# A nanobody against a Pseudomonas DUF2845 protein

The surface this nanobody (VHH) covers is built mostly from β-strands, with hydrophobic side chains lying among charged and polar ones. It belongs to a DUF2845 domain-containing protein from Pseudomonas, and the sequence may represent just one domain.

Target: MKSLTCALAATLLIALDAQASTFRCESKLVSVGDRTVEVQRKCGEPASRNFIGYSETQSGRQEMQVEEWVYGPTNGMYHYLRFVGGRLSEIESQRN

Starting binder: QVQLQESGGGLVQAGGSLRLSCAASGRTDSIKSVGWFRQAPGKEREFVATVIIIIGLKVYADFVKGRFTLSRDNAKNMVYLQMNSLKPEDTAVYYCGAGERPGIPTGYGYYDYWGQGTQVTVSS

Co-folded model of the target and the binder:
Amino acid sequence: MKSLTCALAATLLIALDAQASTFRCESKLVSVGDRTVEVQRKCGEPASRNFIGYSETQSGRQEMQVEEWVYGPTNGMYHYLRFVGGRLSEIESQRN
Amino acid sequence: QVQLQESGGGLVQAGGSLRLSCAASGRTDSIKSVGWFRQAPGKEREFVATVIIIIGLKVYADFVKGRFTLSRDNAKNMVYLQMNSLKPEDTAVYYCGAGERPGIPTGYGYYDYWGQGTQVTVSS
């Protein structure tokens, strides 16, 4: 007697894009607001650098450079660091 | 779901101006970015400009060189692209896209909703 039916519900893990205020490269942290030279000093050369375009200064001129640096993959994760006017403004992590 | 409708395209002589409009309707409270892309015949959809709604950050492609300007009217859920000093190279179908993902979405694959497009033709 005793019939145990254990249905393992397959949980669909949805990979969500995360936006963070810090990024850890090995034992060091970089934060939104950090300058490019500080990020490179702490994290080294990224796998790629891409010029994205321009953003507006406070006066409205489209002169503030926007760059994207990609770190990884680390454990299947890519980390996209986006700099506006030389300051880290966004960190996005994405699997694959 | 979100619906987008572009308007304001047309035929204009080189050096002229057009203002494109993108009207958003539906459940717009989840939209984090609105961007303009363009597609000329035989080419892939190319980034033009985007605005990140929460922080108001506007990002323009290099080829814009100050000729195009984004603006918004939040009360009307409208995003505008003012295009000045138009060149024949600007001839394309212009698409408005809206995204629900965070970040600076300059790739068209980040956008979840698209309008039908509006034709811009710049004669020499």

Every binding outcome here is judged from predicted structures, so both are computed rather than measured. Numbering is sequential along each chain, with no antibody scheme.

At the start, binder framework residue Y60 pairs backbone to backbone with target Y54, CDR2 lies against target S55, E56, V66 and V84, and CDR3 reaches target I52, R82 and E90. Each variant mutates the baseline, the best binder so far.

## P102→N and G103→L

Together, these CDR3 changes increase predicted affinity. Binder G103's backbone hydrogen bond to target E90 goes, and leucine only brushes target R82 and E92. Position 102 stays in marginal contact with target E90. These contacts do not explain the gain, and neither mutation can be credited alone. Both enter the baseline.

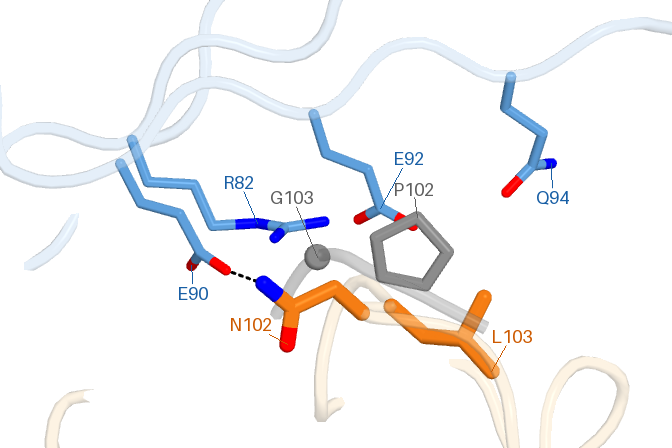
P102→N and G103→L near target R82, E90, E92 and Q94, with old side chains gray, new ones orange and target residues blue. These views use one predicted model apiece and draw its polar contacts as dashes; a bond that most other predictions lack is treated as absent in the text.

## I52→N and Y110→F

This variant is predicted to bind far more loosely. Binder I52 has no steady target contact and Y110 only grazes target Q94, yet the variant has no reliable docking position. The contacts offer no clear cause.

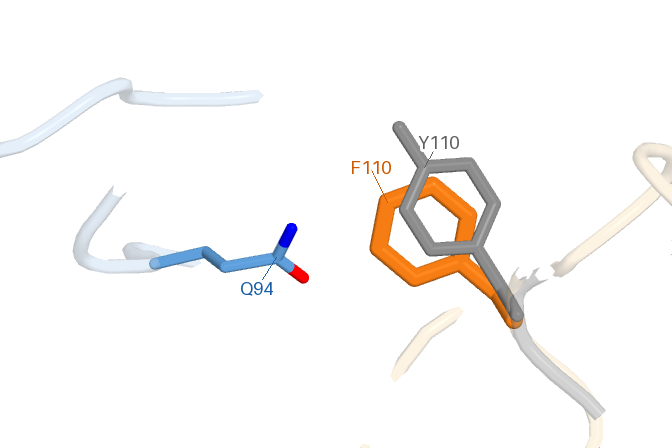
Y110→F overlaid on the baseline pose, beside target Q94.

## L57→I, N102→Y and L103→I

Carrying these mutations, the binder is greatly impaired in modelled binding. In the baseline, CDR2 residue L57 rests on target V84, while the two CDR3 residues make only glancing contacts. No dependable complex emerges, so the blame cannot be divided.

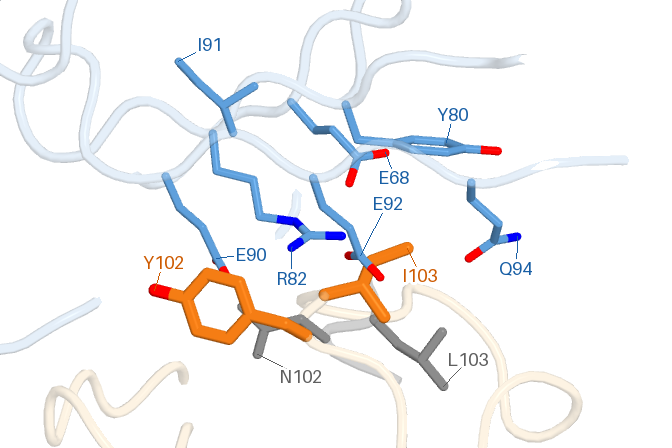
N102→Y and L103→I on the baseline pose, near target Y80, R82, E90 and E92.

## L57→V and N102→W

This is probably a much worse binder, according to the prediction, and its placement is uncertain. Valine may fall short of target V84, and tryptophan may be too bulky beside target E90.

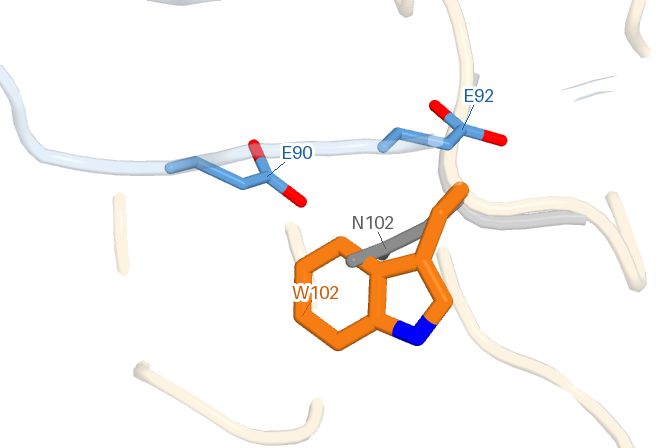
N102→W on the baseline pose, beside target E90 and E92.

## I52→V and Y110→R

These changes leave predicted affinity about the same. Binder position 52 still lacks a steady contact. Arginine at 110 trades a faint touch on target Q94 for a place near target R82, a like charge with no evident net cost. Neither mutation is kept.

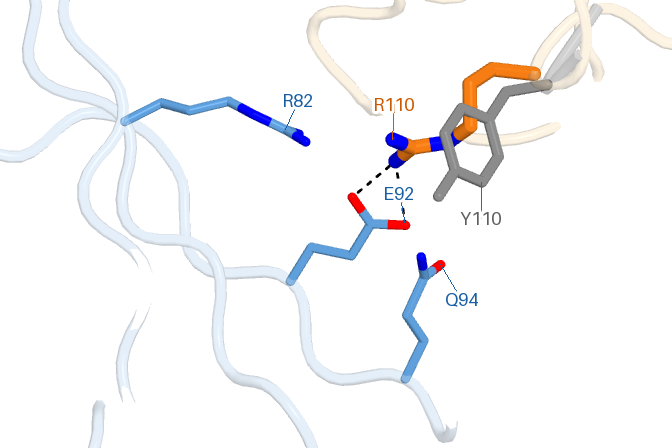
Y110→R near target R82, E92 and Q94.

## L57→H, K58→G and L103→V

The binder is expected to hold the target much more loosely. The mutations remove the leucine on target V84, strip the lysine side chain from target E56 and shorten residue 103. With no trustworthy pose, any could be responsible.

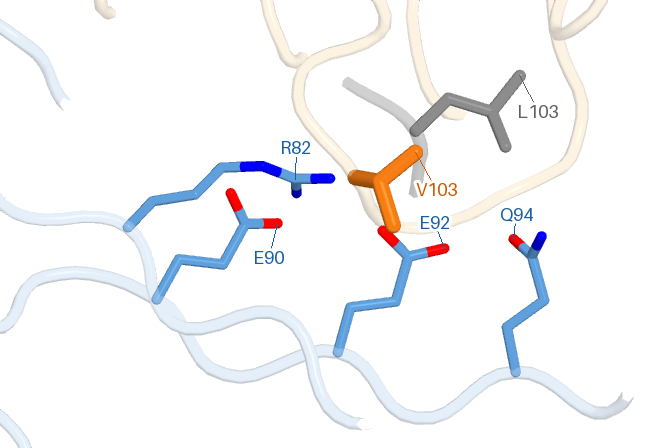
L103→V on the baseline pose, near target R82, E90, E92 and Q94.

## I55→L

With this CDR2 mutation, predicted binding is severely impaired and no convincing complex forms. Binder I55 has no steady target contact at this stage, so contacts do not explain it. Moving the side chain's branch point may alter the loop's preferred shape.

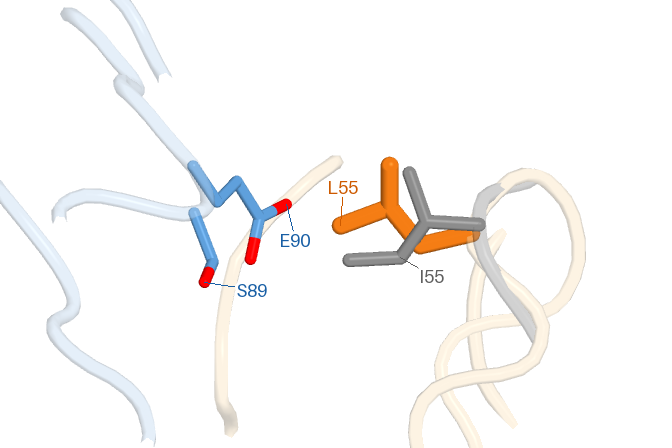
I55→L on the baseline pose, near target S89 and E90.

## L57→H, R101→H and P105→Y

The model suggests a far worse binder, with no settled pose. Binder R101 only skims target E92 and Q94, and P105 skims target I52. Losing proline's rigidity could matter, as could losing the leucine on target V84.

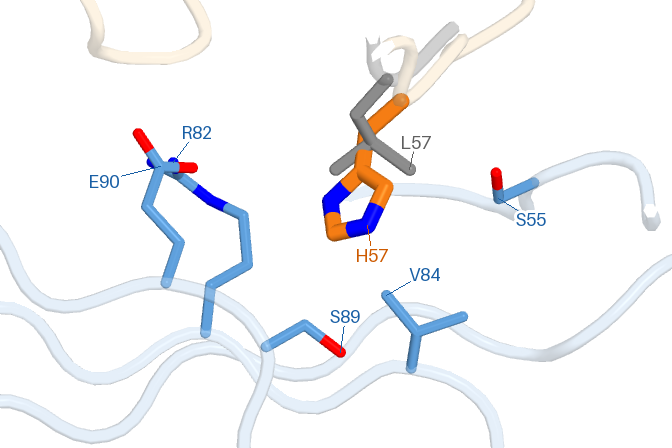
L57→H near target S55, R82 and V84.

## N102→K

This change has essentially no effect on computed affinity. Lysine lightly touches target E92 as well as E90, but forms no salt bridge: nearby opposite charges do not guarantee a gain. The baseline keeps asparagine.

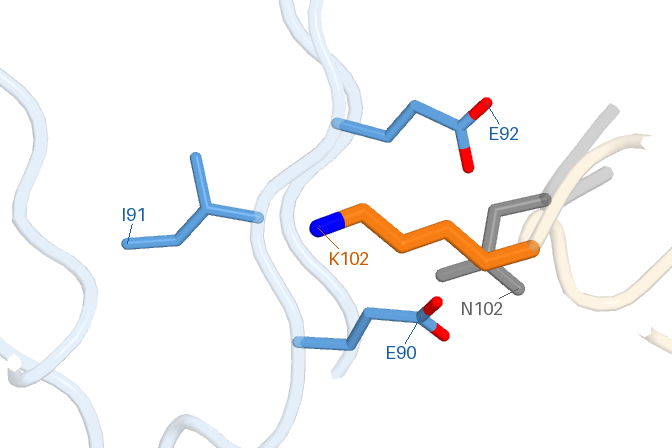
N102→K beside target E90, I91 and E92.

## I55→L, L103→A and P105→A

Predicted binding is far looser, and the binder cannot be placed with confidence. The alanines trim light contacts around target I52, R82 and E92, but I55→L causes a large loss alone, so little is learned about them.

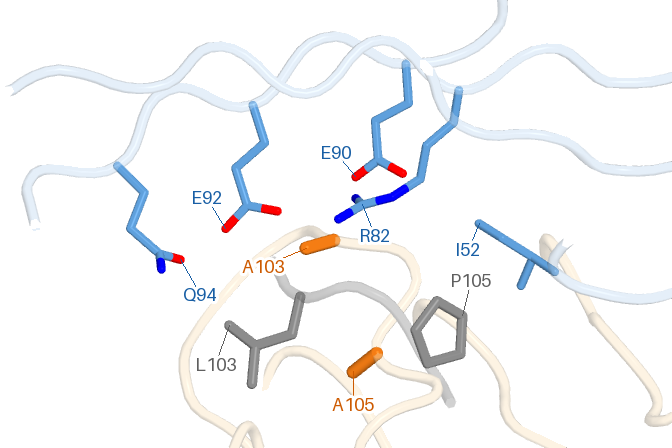
L103→A and P105→A on the baseline pose, near target I52, R82 and E92.

## L57→N

Carrying this mutation, the binder is heavily impaired in predicted binding and loses its defined pose. Asparagine is close to leucine in size but polar, a poor partner for target V84. Since isoleucine, valine and histidine also appear in poor variants, the site plausibly wants both leucine's shape and its hydrophobicity.

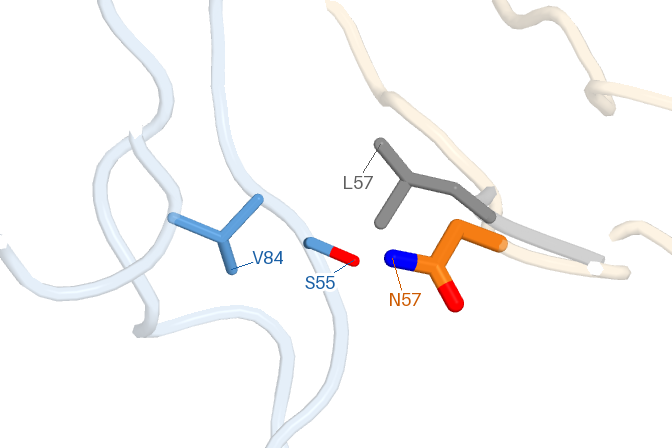
L57→N on the baseline pose, beside target S55 and V84.

## T106→N

This CDR3 variant is probably a much better binder, as modelled. Threonine simply leans on target I52. Asparagine keeps that contact and hydrogen-bonds to the backbone of target F51 and I52, suggesting that its longer amide side chain reaches exposed peptide groups on the strand.

Elsewhere, binder K32 gains a salt bridge to target E92, binder V59 meets target I52, and binder L103 settles on target Y80. This variant becomes the baseline.

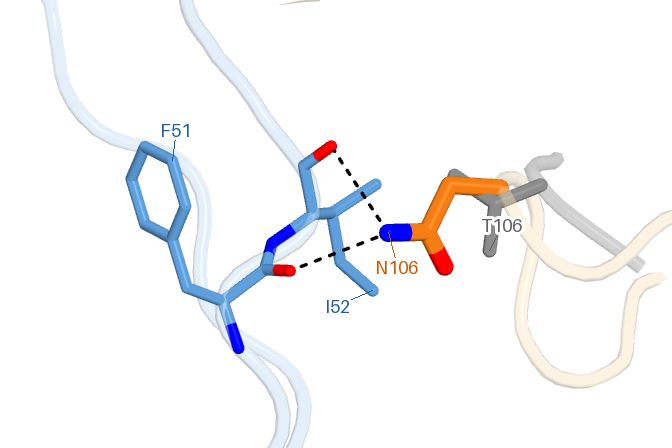
T106→N beside target F51 and I52.

## L103→I, P105→S and N106→S

These changes sharply decrease predicted affinity. Binder residue 103 loses its packing against target Y80 and Q94, and 105 its packing against target I52 and R82. Serine at 106, presumably too short, makes neither backbone hydrogen bond. The salt bridge to target E92 also goes, and new packing of binder I104 on target R82 does not compensate.

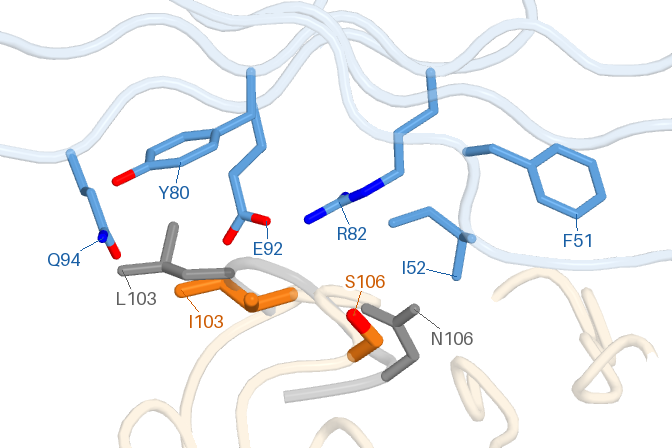
L103→I and N106→S near target F51, I52, Y80 and Q94.

## K32→Y, I52→V and K58→Y

This binder is expected to bind much more weakly, and its docking is unresolved. Tyrosine cannot replace binder K32's salt bridge to target E92, and may disturb position 58's backbone bond to target S55. I52→V was tolerated in an earlier pairing, making the lysine replacements likelier suspects.

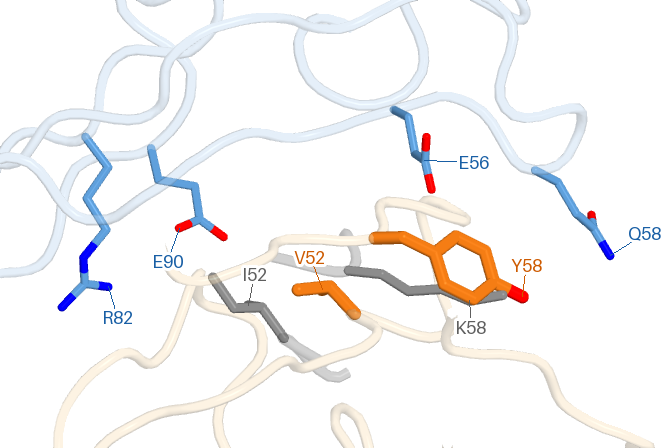
I52→V and K58→Y near target E56, Q58, R82 and E90.

## V59→R and L103→Q

With this pair, modelled binding is badly impaired and no reliable pose remains. Binder V59 nestles against target I52, G53 and V66, and L103 against target Y80 and Q94. Both largely nonpolar contacts receive polar side chains, a plausible shared cause.

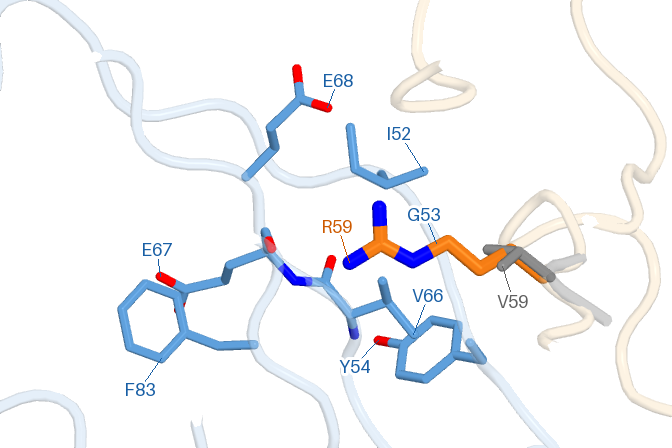
V59→R on the baseline pose, near target I52, G53, V66 and E68.

## S33→L, I104→N and G107→D

The prediction points to a better binder. Binder positions 33 and 107 have no steady target contact before or after, and 104 keeps its backbone hydrogen bond to target E68, so the mutated sites do not explain the gain.

Elsewhere, binder L57 adds packing on target S55, and N102 hydrogen-bonds to target R82. Binder K32 loses its salt bridge, K58 its bond to target S55, and N106 its bond to target I52. All three mutations are carried forward, with none individually credited.

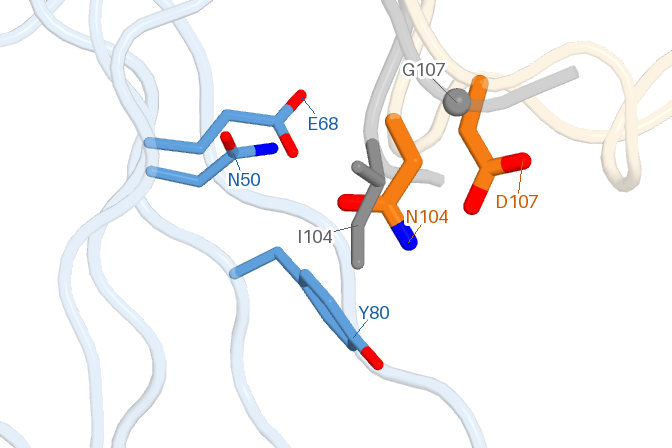
I104→N and G107→D near target N50, E68 and Y80.

## I55→L, L57→T and P105→H

These changes greatly decrease predicted affinity. Binder position 55 still lies against target E90, and 105 against target I52 and R82. Threonine at 57, however, loses target V84 and only grazes S55. Binder I52 and L103 lose packing on target R82 and E92 respectively, although K58 regains its backbone bond. L57→T is a natural suspect, but I55→L was also harmful alone.

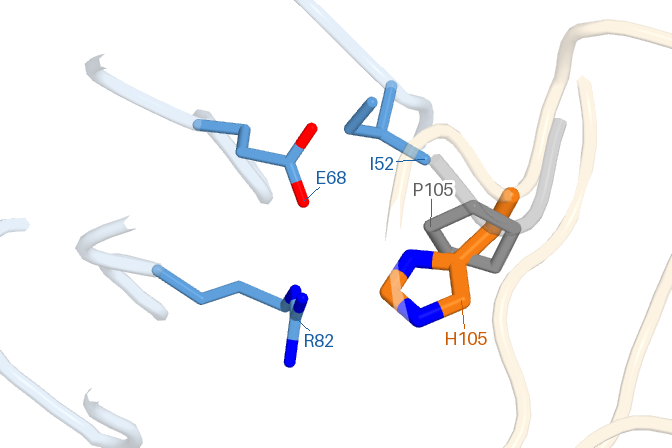
P105→H beside target I52, E68 and R82.

## The final design

The best design carries S33→L, P102→N, G103→L, I104→N, T106→N and G107→D. It is predicted to bind far better than the start, with a confidently modelled interface.

Final binder: QVQLQESGGGLVQAGGSLRLSCAASGRTDSIKLVGWFRQAPGKEREFVATVIIIIGLKVYADFVKGRFTLSRDNAKNMVYLQMNSLKPEDTAVYYCGAGERNLNPNDYGYYDYWGQGTQVTVSS

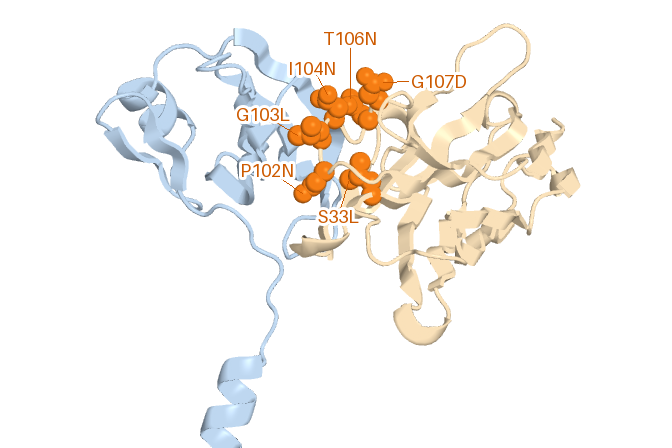
The final complex, with the target pale blue, the binder pale orange and side chains that differ from the start as orange spheres.

## What this target wants

The predictions favor backbone hydrogen bonds flanked by well-fitted hydrophobic side chains. The clearest single gain is asparagine at binder 106, bonding to the backbone of target F51 and resting on target I52. Binder Y60 pairs with target Y54, the backbones of binder G66 and F68 bond to target Q62, and that of binder 104 bonds to target E68. Binder N102 bonds to target R82 and E90, though lysine served equally well on an earlier baseline.

For packing, the models favor binder L57 on target V84 and I55 beside target E90. Evidence from combined mutations also supports binder V59 on target I52, G53 and V66, L103 on target Y80, E92 and Q94, and P105 on target I52 and R82.

The predictions argue against polar replacements at these packing sites, and against assuming that a conservative swap such as I55→L is safe. Added positive charge at binder 102 or 110 brings no computed benefit in the variants tried.